The surface this binder covers on nucleoside diphosphate kinase from Verrucomicrobiota is built from helices and loops. Aromatic and aliphatic side chains line one stretch, while another mixes two neighboring methionines with polar and charged residues.

Target sequence: MEETLIILKPDCMEKRIAGEVISRFEKAGFDIVASKIMQLDGSILREHYAHVADKPFFPEIEAFMSSCPVMPMILSGDDVIAKVRELLGPTNSQEAPAGTIRGDLGTDMMRNVVHASDGPDTAAVEKKRFFPEL

The starting design is a helical minibinder of 82 residues: QSFEELKEEILEMAREFGMKYVDELAKVLERVLRDRSPSLAKLAIREIQRILSRDKGMTDMEKQAVYAYASQFVRRVIAAAQ

Every structure and outcome here comes from a computed prediction of the complex, with no laboratory measurement behind it. Each candidate is made from the parent, the best design so far, and its swaps are carried forward only if it improves on that parent. Swapped residues belong to the binder, and the partners they touch belong to the target.

What happens with Met61Leu/Tyr67Pro/Tyr69Arg, all in helix 4? Met61 lies against the target's His48, Tyr49, His51 and His115, Tyr67 hydrogen-bonds to Asp108, and Tyr69 nestles among Lys55, Phe57, Phe58 and Ile61.

Result: Predicted binding is much weaker. The binder shifts, Pro67 loses Asp108, and Arg69 retains only Phe57, though Leu61 keeps its neighbors. Proline may disturb the helix, but the three effects cannot be separated.

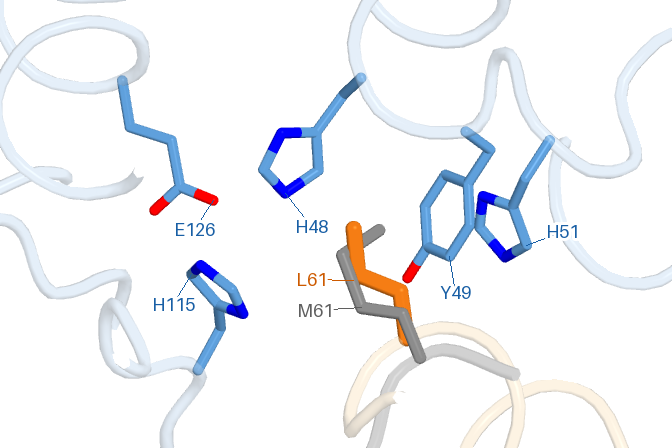
Met61Leu near His48, Tyr49, His51 and His115, with the old side chain gray, the new one orange and target residues blue. The close-ups each come from a single predicted structure, whose polar contacts are dashed; only those that persist from model to model count as bonds in the text.

How does Gln49His fare in helix 3? The glutamine touches the target's Asn92, Asp108 and Met109, and hydrogen-bonds to Gln94 and the Met109 backbone.

Result: The calculation strongly disfavors it. Histidine bonds to Asn92 but loses both original hydrogen bonds, suggesting that its ring cannot reproduce the reach of glutamine's flexible amide.

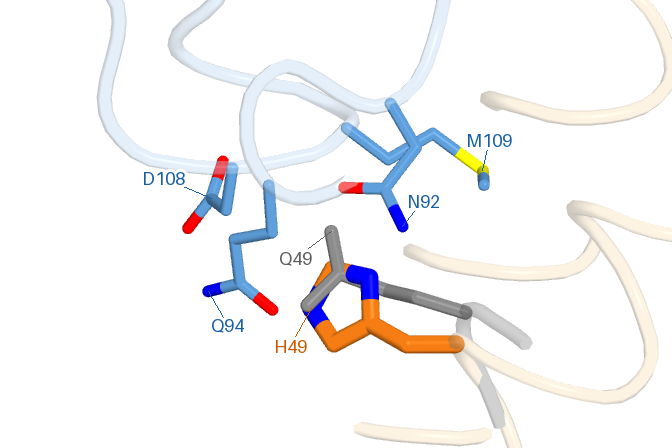
Gln49His with target Asn92, Gln94, Asp108 and Met109.

What follows from Glu16Trp/Arg46Gln/Asp60His? Glu16 in helix 1 forms a salt bridge with target Lys55, Arg46 in helix 3 grazes Gln94, and Asp60 in helix 4 pairs with Arg85 and hydrogen-bonds to Thr91.

Result: Predicted affinity is far lower. The binder cannot be placed reliably, so there are no new contacts to interpret. Removing the acids behind those salt bridges is one possible cause.

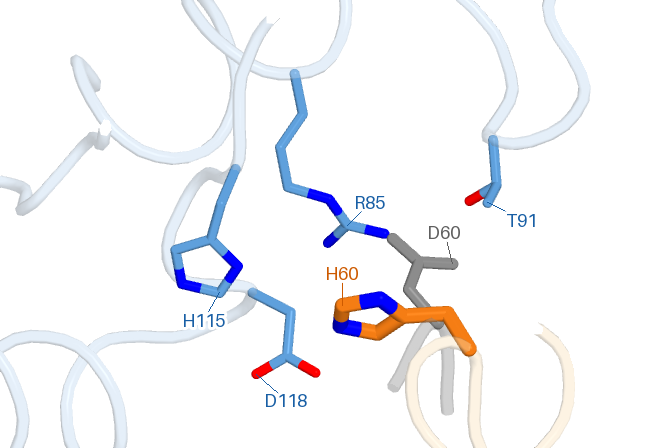
Asp60His with target Arg85, Thr91, His115 and Asp118.

What about Asp35Asn/Gln49Met/Ala65Tyr? Asp35 in helix 2 has no steady partner, Gln49 bonds to target Gln94 and Met109, and Ala65 in helix 4 rests on Val52.

Result: The modelled interface deteriorates. Met49 packs but makes no hydrogen bonds. Tyr65 reaches target Tyr49 and Ile61, while binder Met61 loses His51 and His115. Either lost bonding or crowding could contribute.

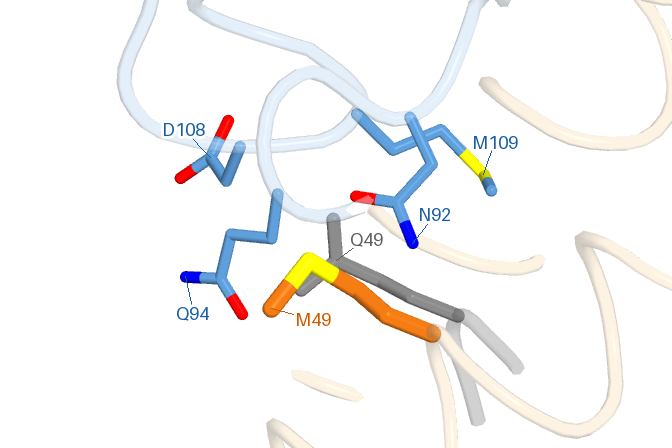
Gln49Met with target Asn92, Gln94, Asp108 and Met109.

What does Gln64Met do? This helix 4 glutamine lies against target Thr91, Met109 and Met110 and hydrogen-bonds to the Met109 backbone.

Result: The swap is predicted to impair binding. Methionine touches Tyr49 and Met110 but gives up Thr91 and Met109. In this parent, the new packing apparently fails to repay that loss.

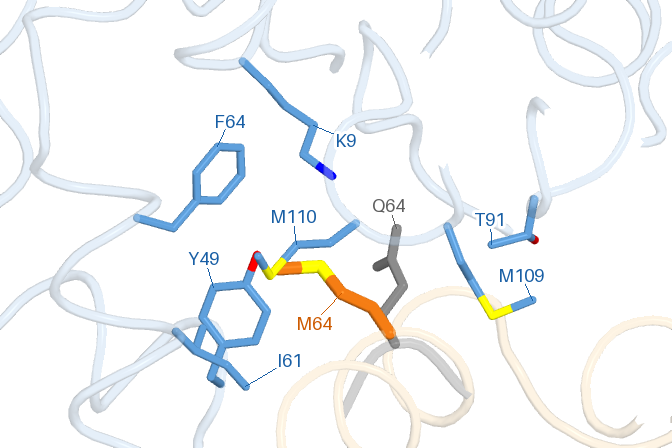
Gln64Met with target Tyr49, Thr91, Met109 and Met110.

How does the interface respond to Tyr69Glu? Besides packing its ring against the target, the tyrosine hydrogen-bonds to the backbone at Val52, Lys55 and Phe58.

Result: Predicted binding is far weaker. Glutamate touches Pro56 and Phe57 and bonds to the latter's backbone, but leaves Phe58 and Ile61. A charge probably suits this largely nonpolar site poorly.

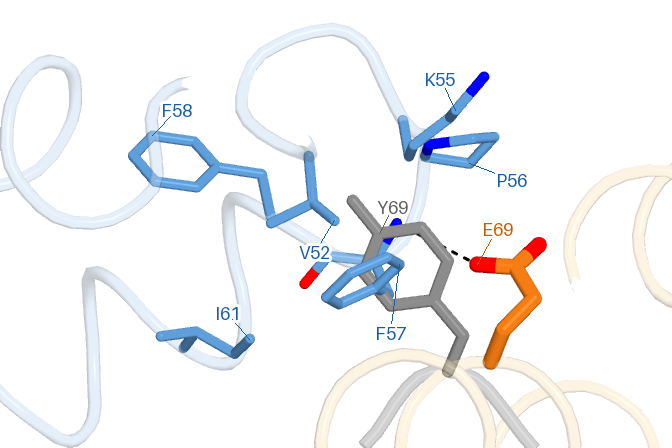
Tyr69Glu with target Pro56, Phe57, Phe58 and Ile61.

And Tyr69Leu, which puts an aliphatic side chain where the ring meets target Lys55, Phe57, Phe58 and Ile61?

Result: This candidate is disfavored by the calculation. Leucine reaches only Phe57, so hydrophobicity alone seems insufficient without the ring's size and shape.

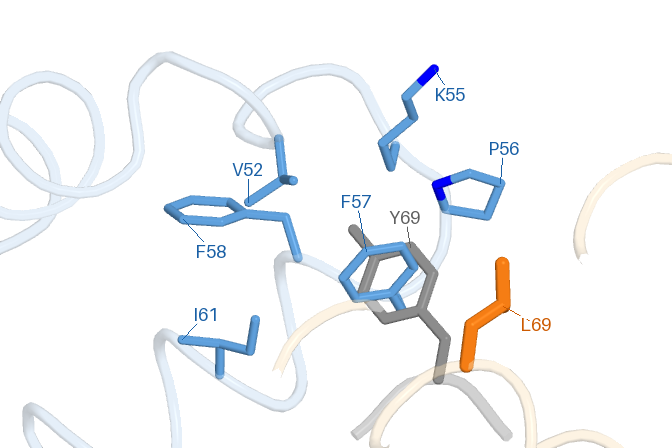
Tyr69Leu with target Lys55, Phe57, Phe58 and Ile61.

What comes of Thr59Ser, at a binder loop position that just brushes target Asp118?

Result: Predicted affinity is about the same, and the parent stays. Serine brushes Asp118 too, so threonine's extra methyl group probably contributes little.

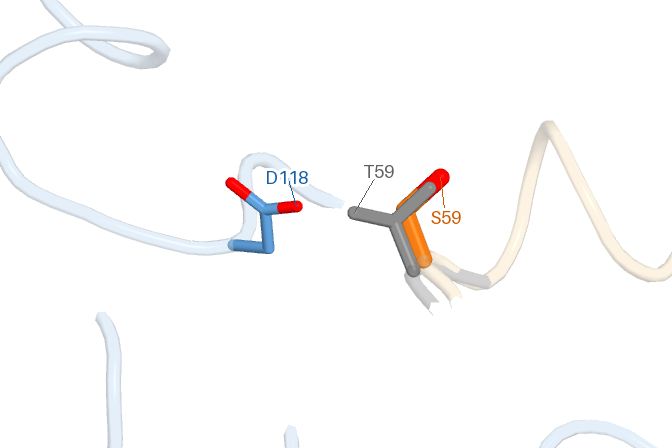
Thr59Ser beside target Asp118.

What if Ala65Ile enlarges the small helix 4 side chain resting on target Val52?

Result: Predicted affinity is lower. Isoleucine adds contacts with Tyr49 and Ile61, yet binder Met61 loses His51 and His115, as it did alongside Tyr65. Extra bulk here may unsettle a neighbor one helical turn away.

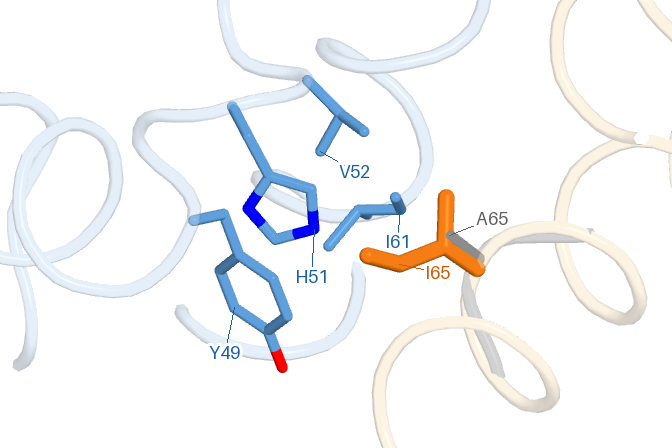
Ala65Ile with target Tyr49, His51, Val52 and Ile61.

What if Gln72Ala shortens the helix 4 residue lying against target Phe57 and Glu60?

Result: The modelled interface improves, and this candidate becomes the parent. Alanine keeps both partners and binder Met13 gains Val52, although some hydrogen bonds disappear elsewhere. A small, helix-favoring residue may fit more easily, but the contacts do not clearly explain the gain.

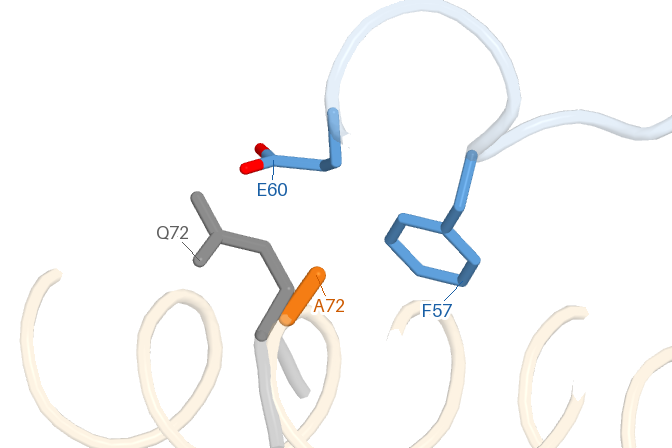
Gln72Ala with target Phe57 and Glu60.

What is the effect of Tyr69Phe, which removes the hydroxyl? In this parent, the tyrosine bonds to the backbone of target Val52 and Phe58 and sits among Lys55, Phe57, Phe58 and Ile61.

Result: Predicted binding is stronger, and the swap is carried forward. Phenylalanine keeps the packing and extends it to Val52, while binder Gln49 regains a bond to Gln94 lost with Gln72Ala. Set beside glutamate and leucine, this suggests that the ring matters and the hydroxyl is dispensable.

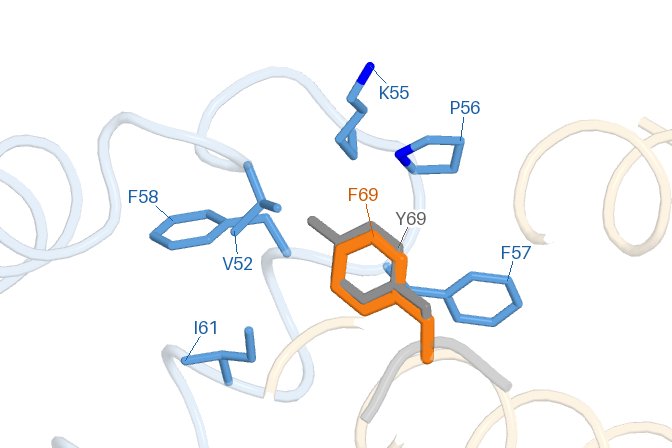
Tyr69Phe with target Val52, Lys55, Phe57, Phe58 and Ile61.

How does Tyr67Asp fare? This helix 4 tyrosine hydrogen-bonds to target Asp108 and lies across Met109 and Met110.

Result: The calculation disfavors it. Aspartate keeps only Met109, and binder Gln49 loses several contacts. The short acid probably covers the methionines poorly and may be repelled by Asp108.

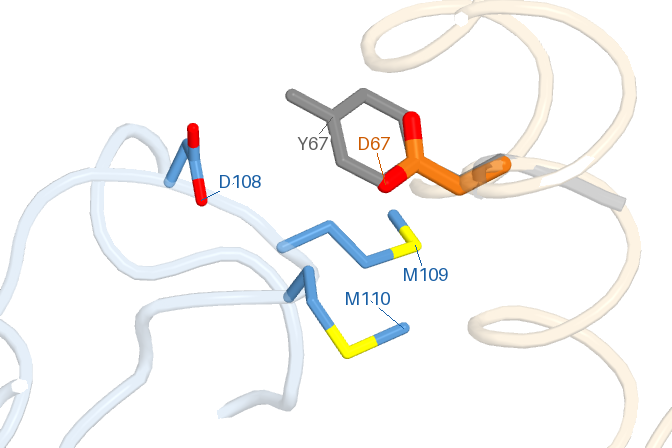
Tyr67Asp with target Asp108, Met109 and Met110.

What happens with Met19Phe/Gln64Glu/Ala65Ile? Met19, in a loop, has no lasting target contact, Gln64 touches Thr91, Met109 and Met110, and Ala65 meets Val52.

Result: The combination is predicted to improve binding and becomes the parent. Glu64 forms a salt bridge with Lys9 and a hydrogen bond with Asn112, Ile65 spans Tyr49, Val52 and Ile61, and Phe19 finds no steady partner. Binder Asp60 gains a salt bridge to Arg102, while binder Glu16 loses its bridge to Lys55. Since Ala65Ile alone was disfavored in an earlier parent, context seems to matter, and no single swap can take the credit.

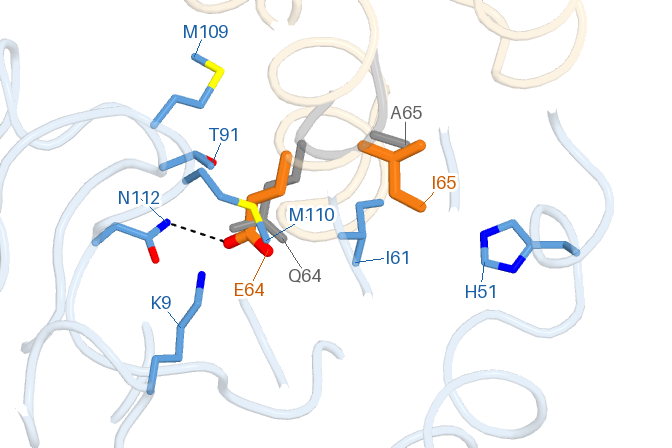
Gln64Glu/Ala65Ile with target Lys9, Ile61, Thr91, Met110 and Asn112.

What does Glu9Gln do, removing a charge from helix 1 where it touches target Pro56?

Result: Predicted binding is essentially unchanged, so the swap is not kept. Glutamine also touches Pro56, a contact that apparently needs no charge.

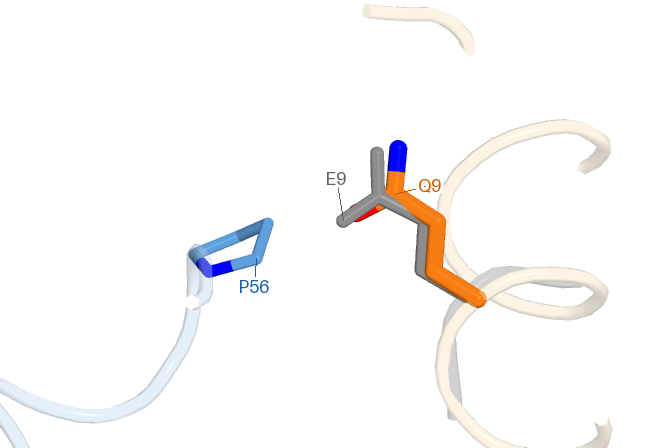
Glu9Gln beside target Pro56.

What about Arg50Lys, where helix 3 makes glancing contact with target Glu95?

Result: The calculation has no clear preference, and the parent stands. Lysine preserves the charge and the faint contact, which likely makes the two interchangeable.

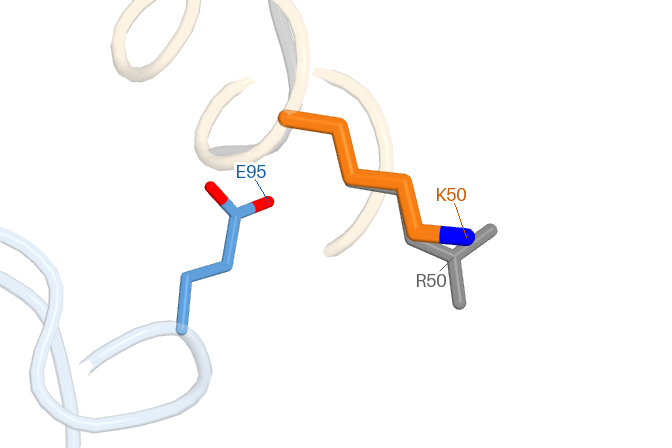
Arg50Lys beside target Glu95.

How does Leu52Ile play out, at a helix 3 position resting on target Met109?

Result: The modelled interface holds level, and leucine stays. Isoleucine still meets Met109, and binder Gln49 picks up Asp108. Either branched shape seems adequate.

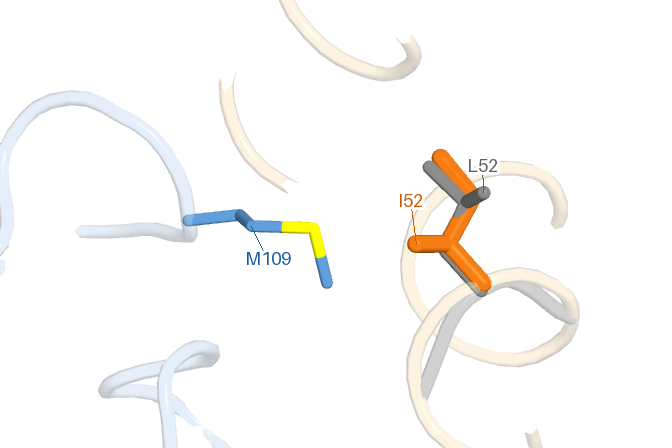
Leu52Ile beside target Met109.

What follows from Glu64Met? The glutamate pairs with target Lys9, bonds to Asn112 and touches Thr91 and Met110.

Result: Predicted affinity hardly moves, and glutamate is retained. Methionine lies against Tyr49 and Met110, and binder Ala68 gains Met110. Packing may offset the lost polar bonds in this parent, unlike the earlier Gln64Met case, so the salt bridge does not appear essential.

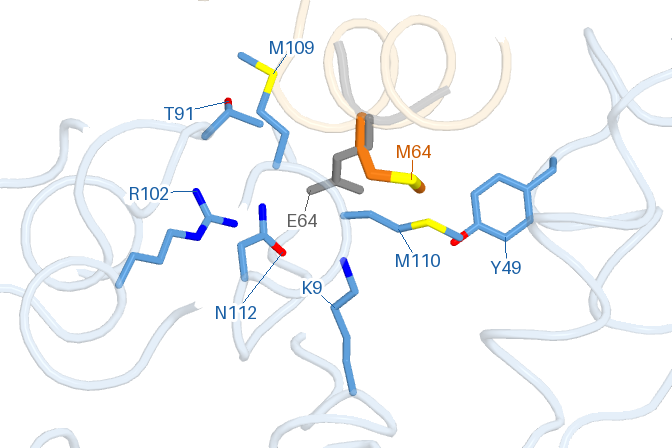
Glu64Met with target Lys9, Tyr49, Met110 and Asn112.

What comes of Met61Thr/Glu64Val/Phe73Ile in helix 4? Met61 now touches target His48 and Tyr49, Glu64 bonds to Lys9 and Asn112, and Phe73 leans on Phe57.

Result: Predicted binding is weaker. Thr61 scarcely reaches the target, Val64 keeps only Met110, and Ile73 still meets Phe57, while binder Tyr67 loses Asp108. Shorter, beta-branched residues may underfill the interface and strain the helix, though their separate effects are unknown.

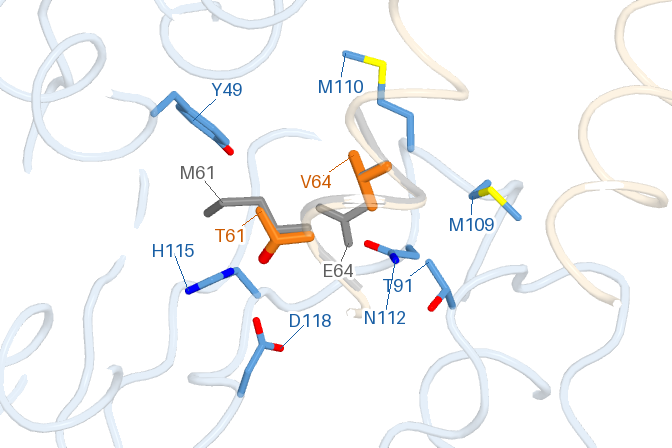
Met61Thr/Glu64Val with target Tyr49, Met110, Asn112 and His115.

The best design overall carries Met19Phe/Gln64Glu/Ala65Ile/Tyr69Phe/Gln72Ala. Its interface is confidently modelled, and its predicted binding is far stronger than that of the starting design.

Final sequence: QSFEELKEEILEMAREFGFKYVDELAKVLERVLRDRSPSLAKLAIREIQRILSRDKGMTDMEKEIVYAFASAFVRRVIAAAQ

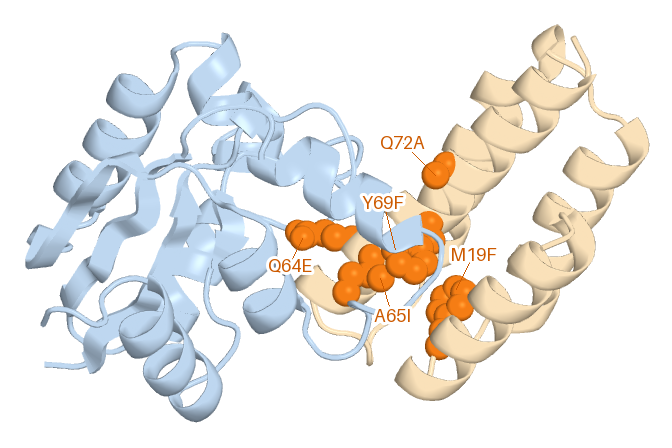
The whole final complex, with the target pale blue, the binder pale orange and side chains that differ from the start as orange spheres.

What, then, does this target want? The predictions favor an interface carried by binder helix 4, with an aromatic ring at position 69, preferably phenylalanine, against target Phe57, Phe58 and Ile61, and a small alanine nearby at 72. Around target Asp108, Met109 and Met110, they favor tyrosine at binder position 67 and a hydrogen-bonding glutamine at 49 in helix 3.

Binder position 64 accepts glutamate or methionine in the final setting, while isoleucine at 65 is favored only in company with other swaps. Binder Asp60 and Met61 seem worth keeping, though neither is tested alone, and positions 9, 50, 52 and 59 tolerate conservative swaps. The predictions argue against replacing the rings at 67 and 69 with acids, trading the ring at 69 for leucine, or giving up the amide at 49, and, less certainly, against proline or several short, beta-branched replacements in helix 4.